The target is a peroxiredoxin, or possibly one domain of it, with this sequence: MPLIHATAEMAPDAPNYVVELEAGKHRLQGDENEHEGGGNVGPAPYELVLSGLAACTVATLRMYMQRKAWPAARLLARAELHVDREGAQYVRRTIVVDGALDGAQRTRLAEIAEKTPVTLFVKRGTRIETTLK

The starting design is a 78-residue helical minibinder: NELAELVEDLFEEAKERLDEGASEESLAYAEEVLKLFNEIAESTDDEDVQDLVQKKYLLLQMYMVVVQFDDEEEKENQ

The site runs from the target's N-terminal loop (M1 to H5), past K25 and H26, to a largely nonpolar helical patch formed by A59, T60, M63, Y64, I112 and P117. Beside that patch lie the basic residues R67, K68, R108 and K115. Binder helix 3 supplies most of the interface, while helix 2 meets the N-terminal loop and helix 1 reaches target R67. All structures and outcomes here are computed, not measured. Each candidate is made from the parent, the best design so far, and compared with it.

The first candidate is F37A/Q54M, and its predicted effect is negative. On helix 3, Q54 only grazes target L3 and I4, whereas methionine lies against both and reaches H5 and G24. On helix 2, alanine gives up the light touch of F37 on target L3. Hydrogen bonds from binder E42 and K55 to target M1 and H26 also disappear, which may outweigh the added packing.

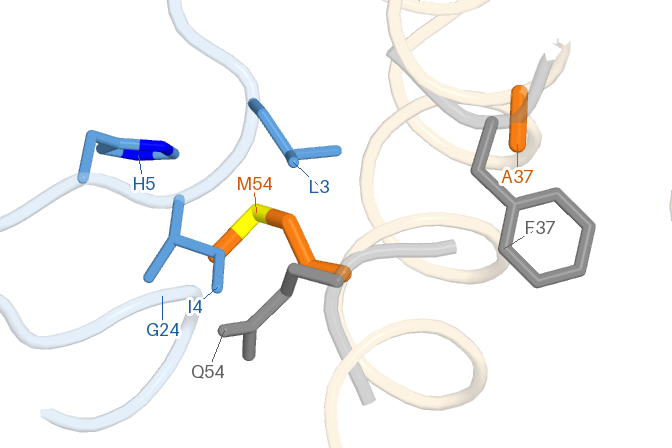
F37A/Q54M, with old side chains in gray, new ones in orange, and target L3, I4, H5 and G24 in blue. The close-ups each come from a single predicted structure, whose polar contacts are dashed; the description keeps to bonds found in a majority of the models.

E42F/D48E also has a negative predicted effect. Phenylalanine on helix 2 rests on target M1 and P2, replacing a main-chain hydrogen bond to M1. At binder position 48, glutamate keeps the charge but loses the salt bridge to target K25, and binder V65 comes away from target K115. Either mutation could be responsible.

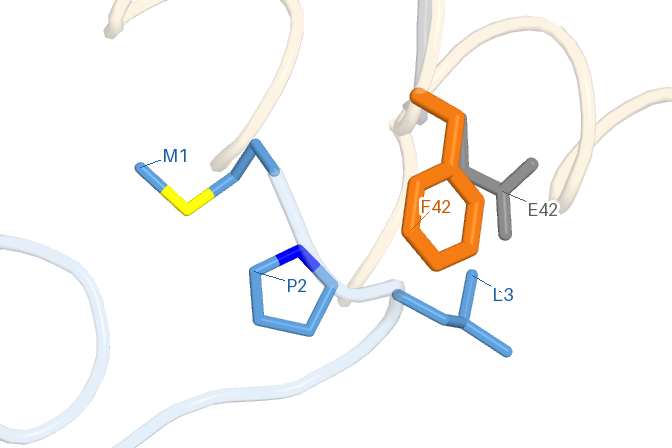
E42F beside target M1, P2 and L3.

For Q50F/M62N, the predicted effect is strongly negative. In the parent, Q50 leans on target M1, and M62 sits among target A59, T60, M63 and P117. The candidate cannot be placed reliably on the target, so its contacts are unknown. A short, polar asparagine is plausibly a poor fit for that patch, though Q50F may contribute.

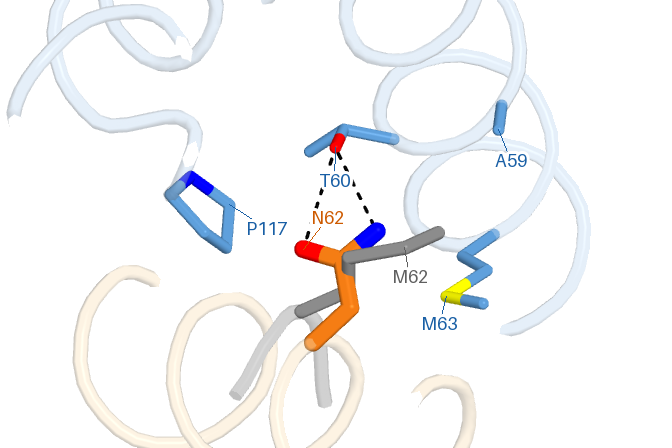
M62N with target A59, T60, M63 and P117.

D51S/V66D has a large negative predicted effect. Serine loses the salt bridge that D51 makes with target K25. V66 lies against target M63, Y64 and R67; aspartate stays on M63 and Y64 and hydrogen-bonds to the Y64 backbone, but leaves R67. Burying a charge among nonpolar groups is probably costly, although that cost cannot be separated from the change at 51.

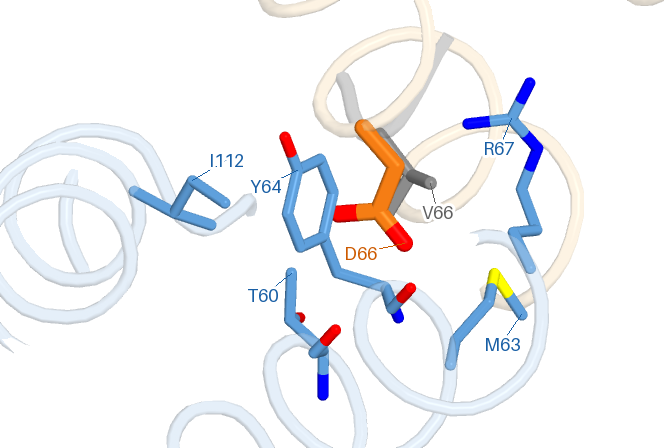
V66D among target T60, M63, Y64, R67 and I112.

Next is Q54S, with a positive predicted effect. Serine settles against target I4, which glutamine only brushes. Binder A41 and T44 gain main-chain hydrogen bonds to target M1, and binder E47 now touches M1 too, while the D51 salt bridge to target K25 and the K55 hydrogen bond to target H26 are lost. The smaller side chain seems to let the N-terminal loop sit closer. This candidate becomes the parent.

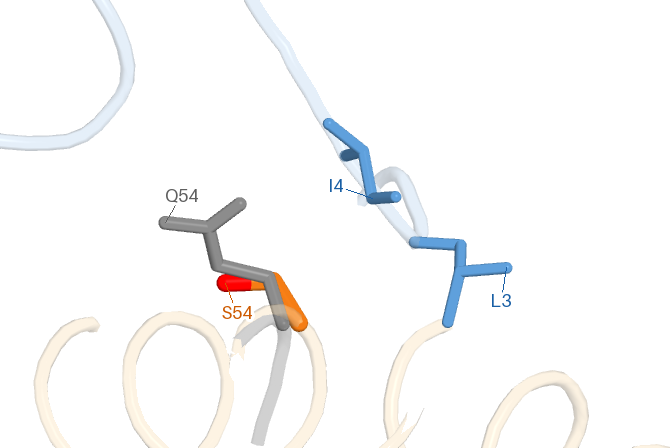
Q54S next to target L3 and I4.

The predicted effect of Y57F is neutral. Either ring on helix 3 rests on target L3, suggesting that the tyrosine hydroxyl adds little. Binder K55 regains its hydrogen bond to target H26 without evident benefit, and the parent keeps Y57.

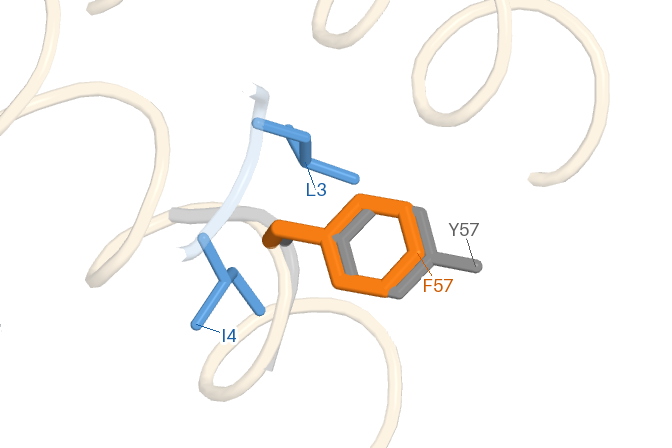
Y57F with target L3 and I4.

With E42R/E73F, the predicted effect is negative. Arginine preserves the main-chain bond from position 42 to target M1, but binder T44, E47 and Q50 lose contacts with the N-terminal loop. Near the end of helix 3, phenylalanine lies against target K68 and R108 without the glutamate's salt bridges to them or its hydrogen bond to target Y64. Losses at either end of the interface could explain the result.

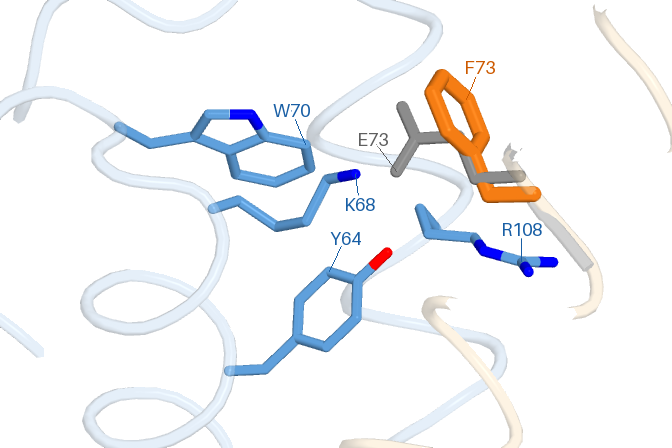
E73F with target Y64, K68, W70 and R108.

D70Q makes no appreciable predicted difference. The salt bridges from helix 3 to target R67 and K68 give way to a hydrogen bond with R67 and packing against both. A neutral polar side chain apparently serves about as well here, and D70 stays.

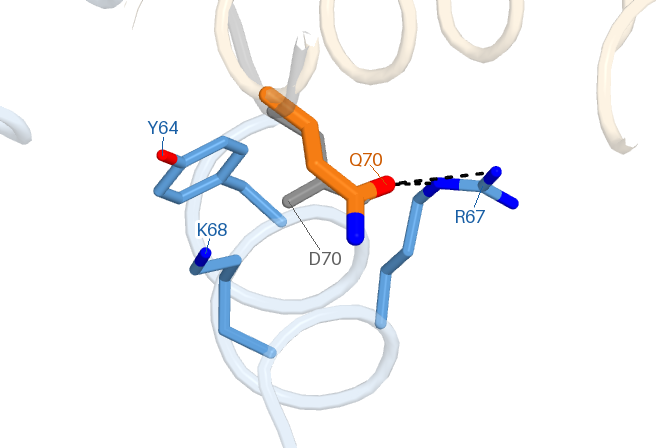
D70Q near target Y64, R67 and K68.

D19V/F37I produces a strongly negative predicted effect. Valine on helix 1 cannot form the D19 salt bridge to target R67 and reaches it only through a backbone hydrogen bond. Isoleucine loses the faint contact of F37 with target L3, and binder A41, E42 and T44 all lose their main-chain bonds to target M1. F37 may help position helix 2, but this pair does not isolate its role.

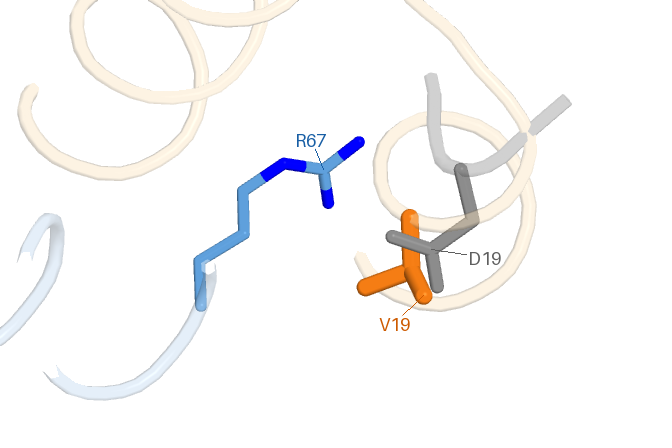
D19V beside target R67.

The predicted effect of A41Y/Q61R is likewise strongly negative. Tyrosine spreads over target M1, P2 and L3 and hydrogen-bonds to H5, yet the main-chain bonds from binder positions 41, 42 and 44 to M1 vanish. On helix 3, arginine hardly reaches target P117, where Q61 sits closely. The ring may displace the loop, and a positive charge may be unwelcome near the target's basic residues.

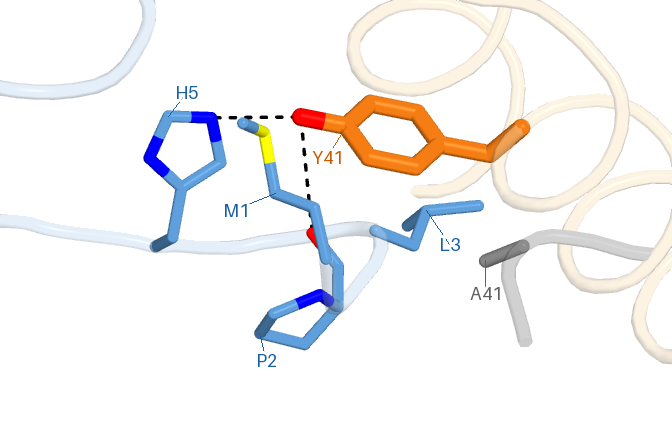
A41Y with target M1, P2, L3 and H5.

E47V is neutral in its predicted effect. Valine, early in helix 3, keeps the glutamate's contact with target M1 and adds one with K25. The charge appears dispensable, but the extra contact brings no clear gain, and the mutation is not kept.

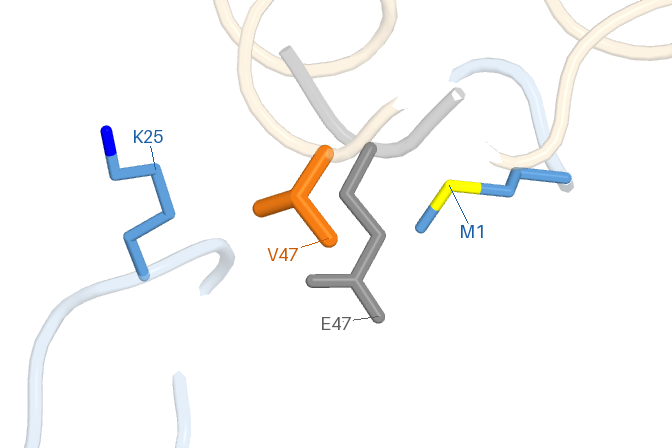
E47V near target M1 and K25.

For S54W, the predicted effect is large and negative. Tryptophan touches target L3 as well as I4, but binder A41, E42 and T44 lose their backbone bonds to target M1. Bulk here probably pushes the loop away from helix 2, a reading that also fits serine faring better than glutamine and the earlier candidate with methionine faring worse.

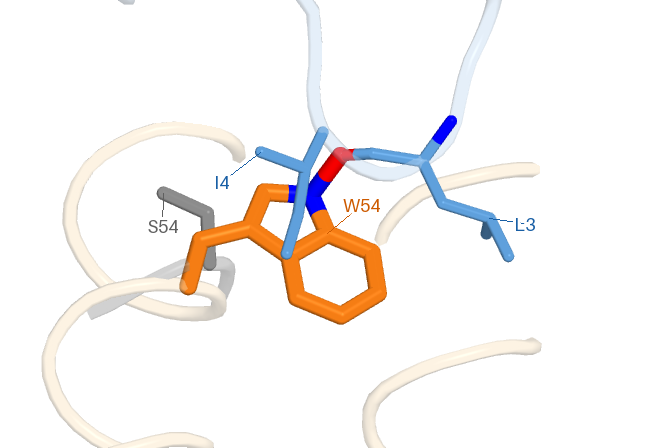
S54W beside target L3 and I4.

E73R has a neutral predicted effect and is not carried forward. Arginine still lies against target R108, but the salt bridges to K68 and R108 and the hydrogen bond to Y64 are gone. The contacts do not explain why charge reversal is tolerated. The result does caution against blaming those same lost bonds for the E42R/E73F outcome.

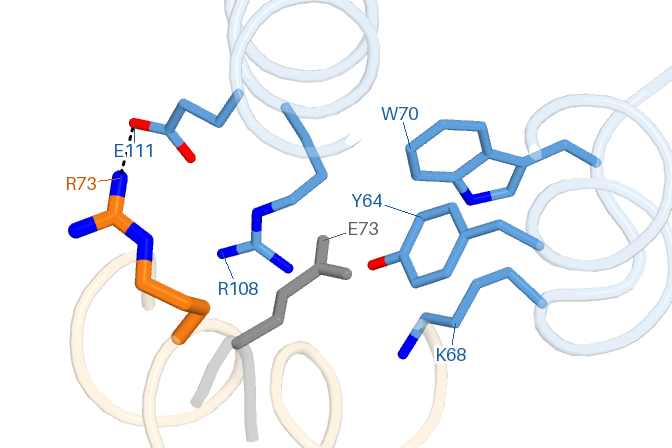
E73R with target Y64, K68, W70, R108 and E111.

D48Y leaves the prediction essentially unchanged. Tyrosine finds no lasting contact, and the salt bridge from position 48 to target K25 is lost. Binder D51 forms one with K25 instead, which may compensate. The parent retains D48.

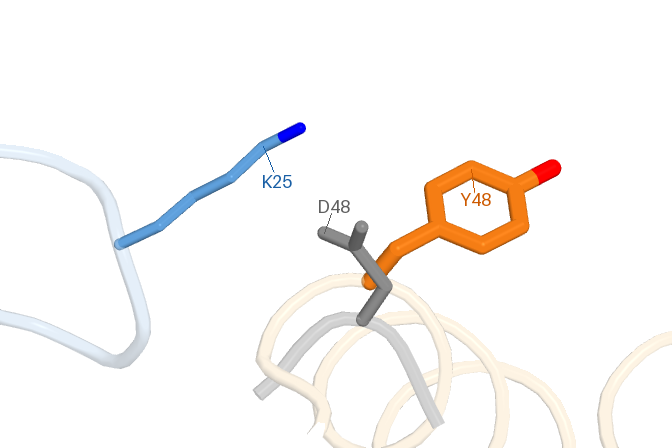
D48Y with target K25.

Q61E/E73D has a positive predicted effect. Glutamate rests on target P117 as glutamine does. The shorter aspartate no longer packs against target R108 but keeps the salt bridges to K68 and R108 and the hydrogen bond to Y64, and binder E72 gains a salt bridge to R108. Added negative charge near a basic surface, or a better arrangement of acids around R108, could account for the gain; neither mutation is tested alone. Both join Q54S in the new parent.

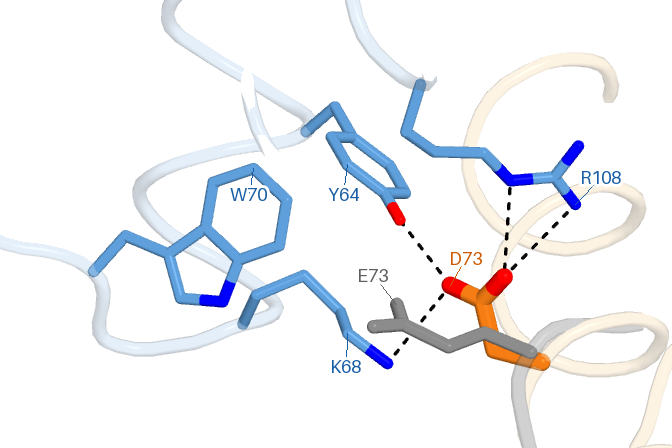
E73D among target Y64, K68, W70 and R108.

With D19E/F69L, the predicted effect is negative. Glutamate maintains the salt bridge to target R67. Leucine on helix 3 keeps the contacts of F69 with target R108, I112 and K115 but no longer reaches Y64 or E111. The loss of the broad aromatic ring is the more visible explanation, though D19E cannot be excluded.

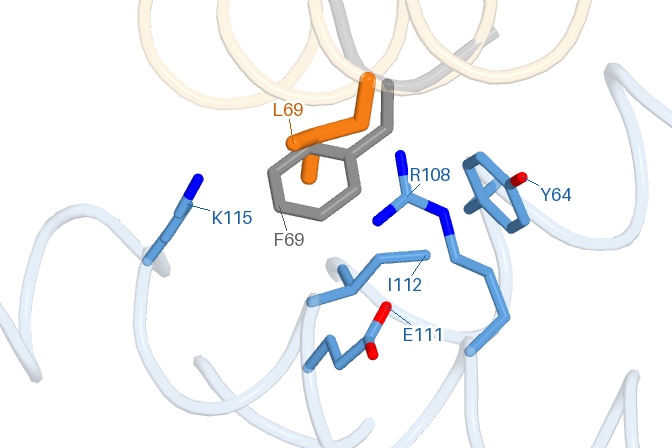
F69L with target Y64, R108, E111, I112 and K115.

The best design overall is Q54S/Q61E/E73D. Relative to the start, the predicted effect is strongly positive, and the interface is modelled with confidence. Its sequence is: NELAELVEDLFEEAKERLDEGASEESLAYAEEVLKLFNEIAESTDDEDVQDLVSKKYLLLEMYMVVVQFDDEDEKENQ

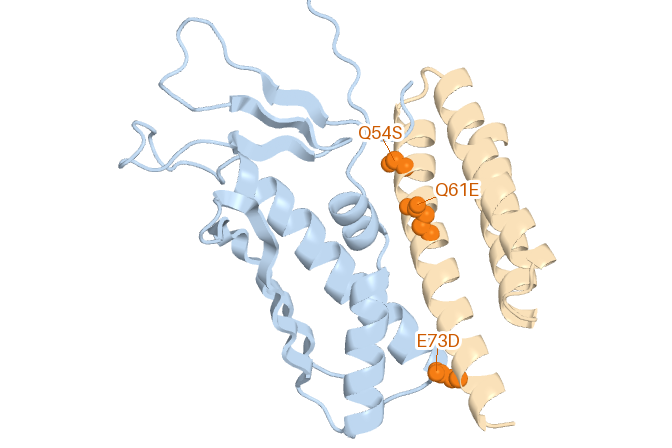
The final complex, with the target in pale blue, the binder in pale orange, and the side chains changed by Q54S/Q61E/E73D as orange spheres.

Against this target, the predictions favor a long helix with nonpolar side chains facing the helical patch: binder L58 on target P117, M62 among A59, T60, M63 and P117, V66 against M63 and Y64, and aromatic F69 reaching from Y64 to I112 and K115. Candidates with a polar residue at 62, a charge at 66 or a smaller side chain at 69 all fare worse, though each carries a second mutation.

Toward the target's basic residues, the favored design presents acids: binder D19 and D70 pair with target R67, D70 and D73 with K68, and E72 and D73 with R108, while E61 rests on P117. Individual salt bridges seem less critical, since those from binder positions 48, 70 and 73 can each be given up with little predicted change.

At the N-terminal loop, the predictions favor a small side chain such as serine at binder position 54, with the backbone of A41, E42 and T44 hydrogen-bonded to target M1 and either tyrosine or phenylalanine at 57 against target L3. They disfavor bulk at 54 and, less certainly, bulk at 41 or replacement of F37 or E42. Extra side-chain packing on this loop is predicted to be a poor trade when it costs those backbone bonds.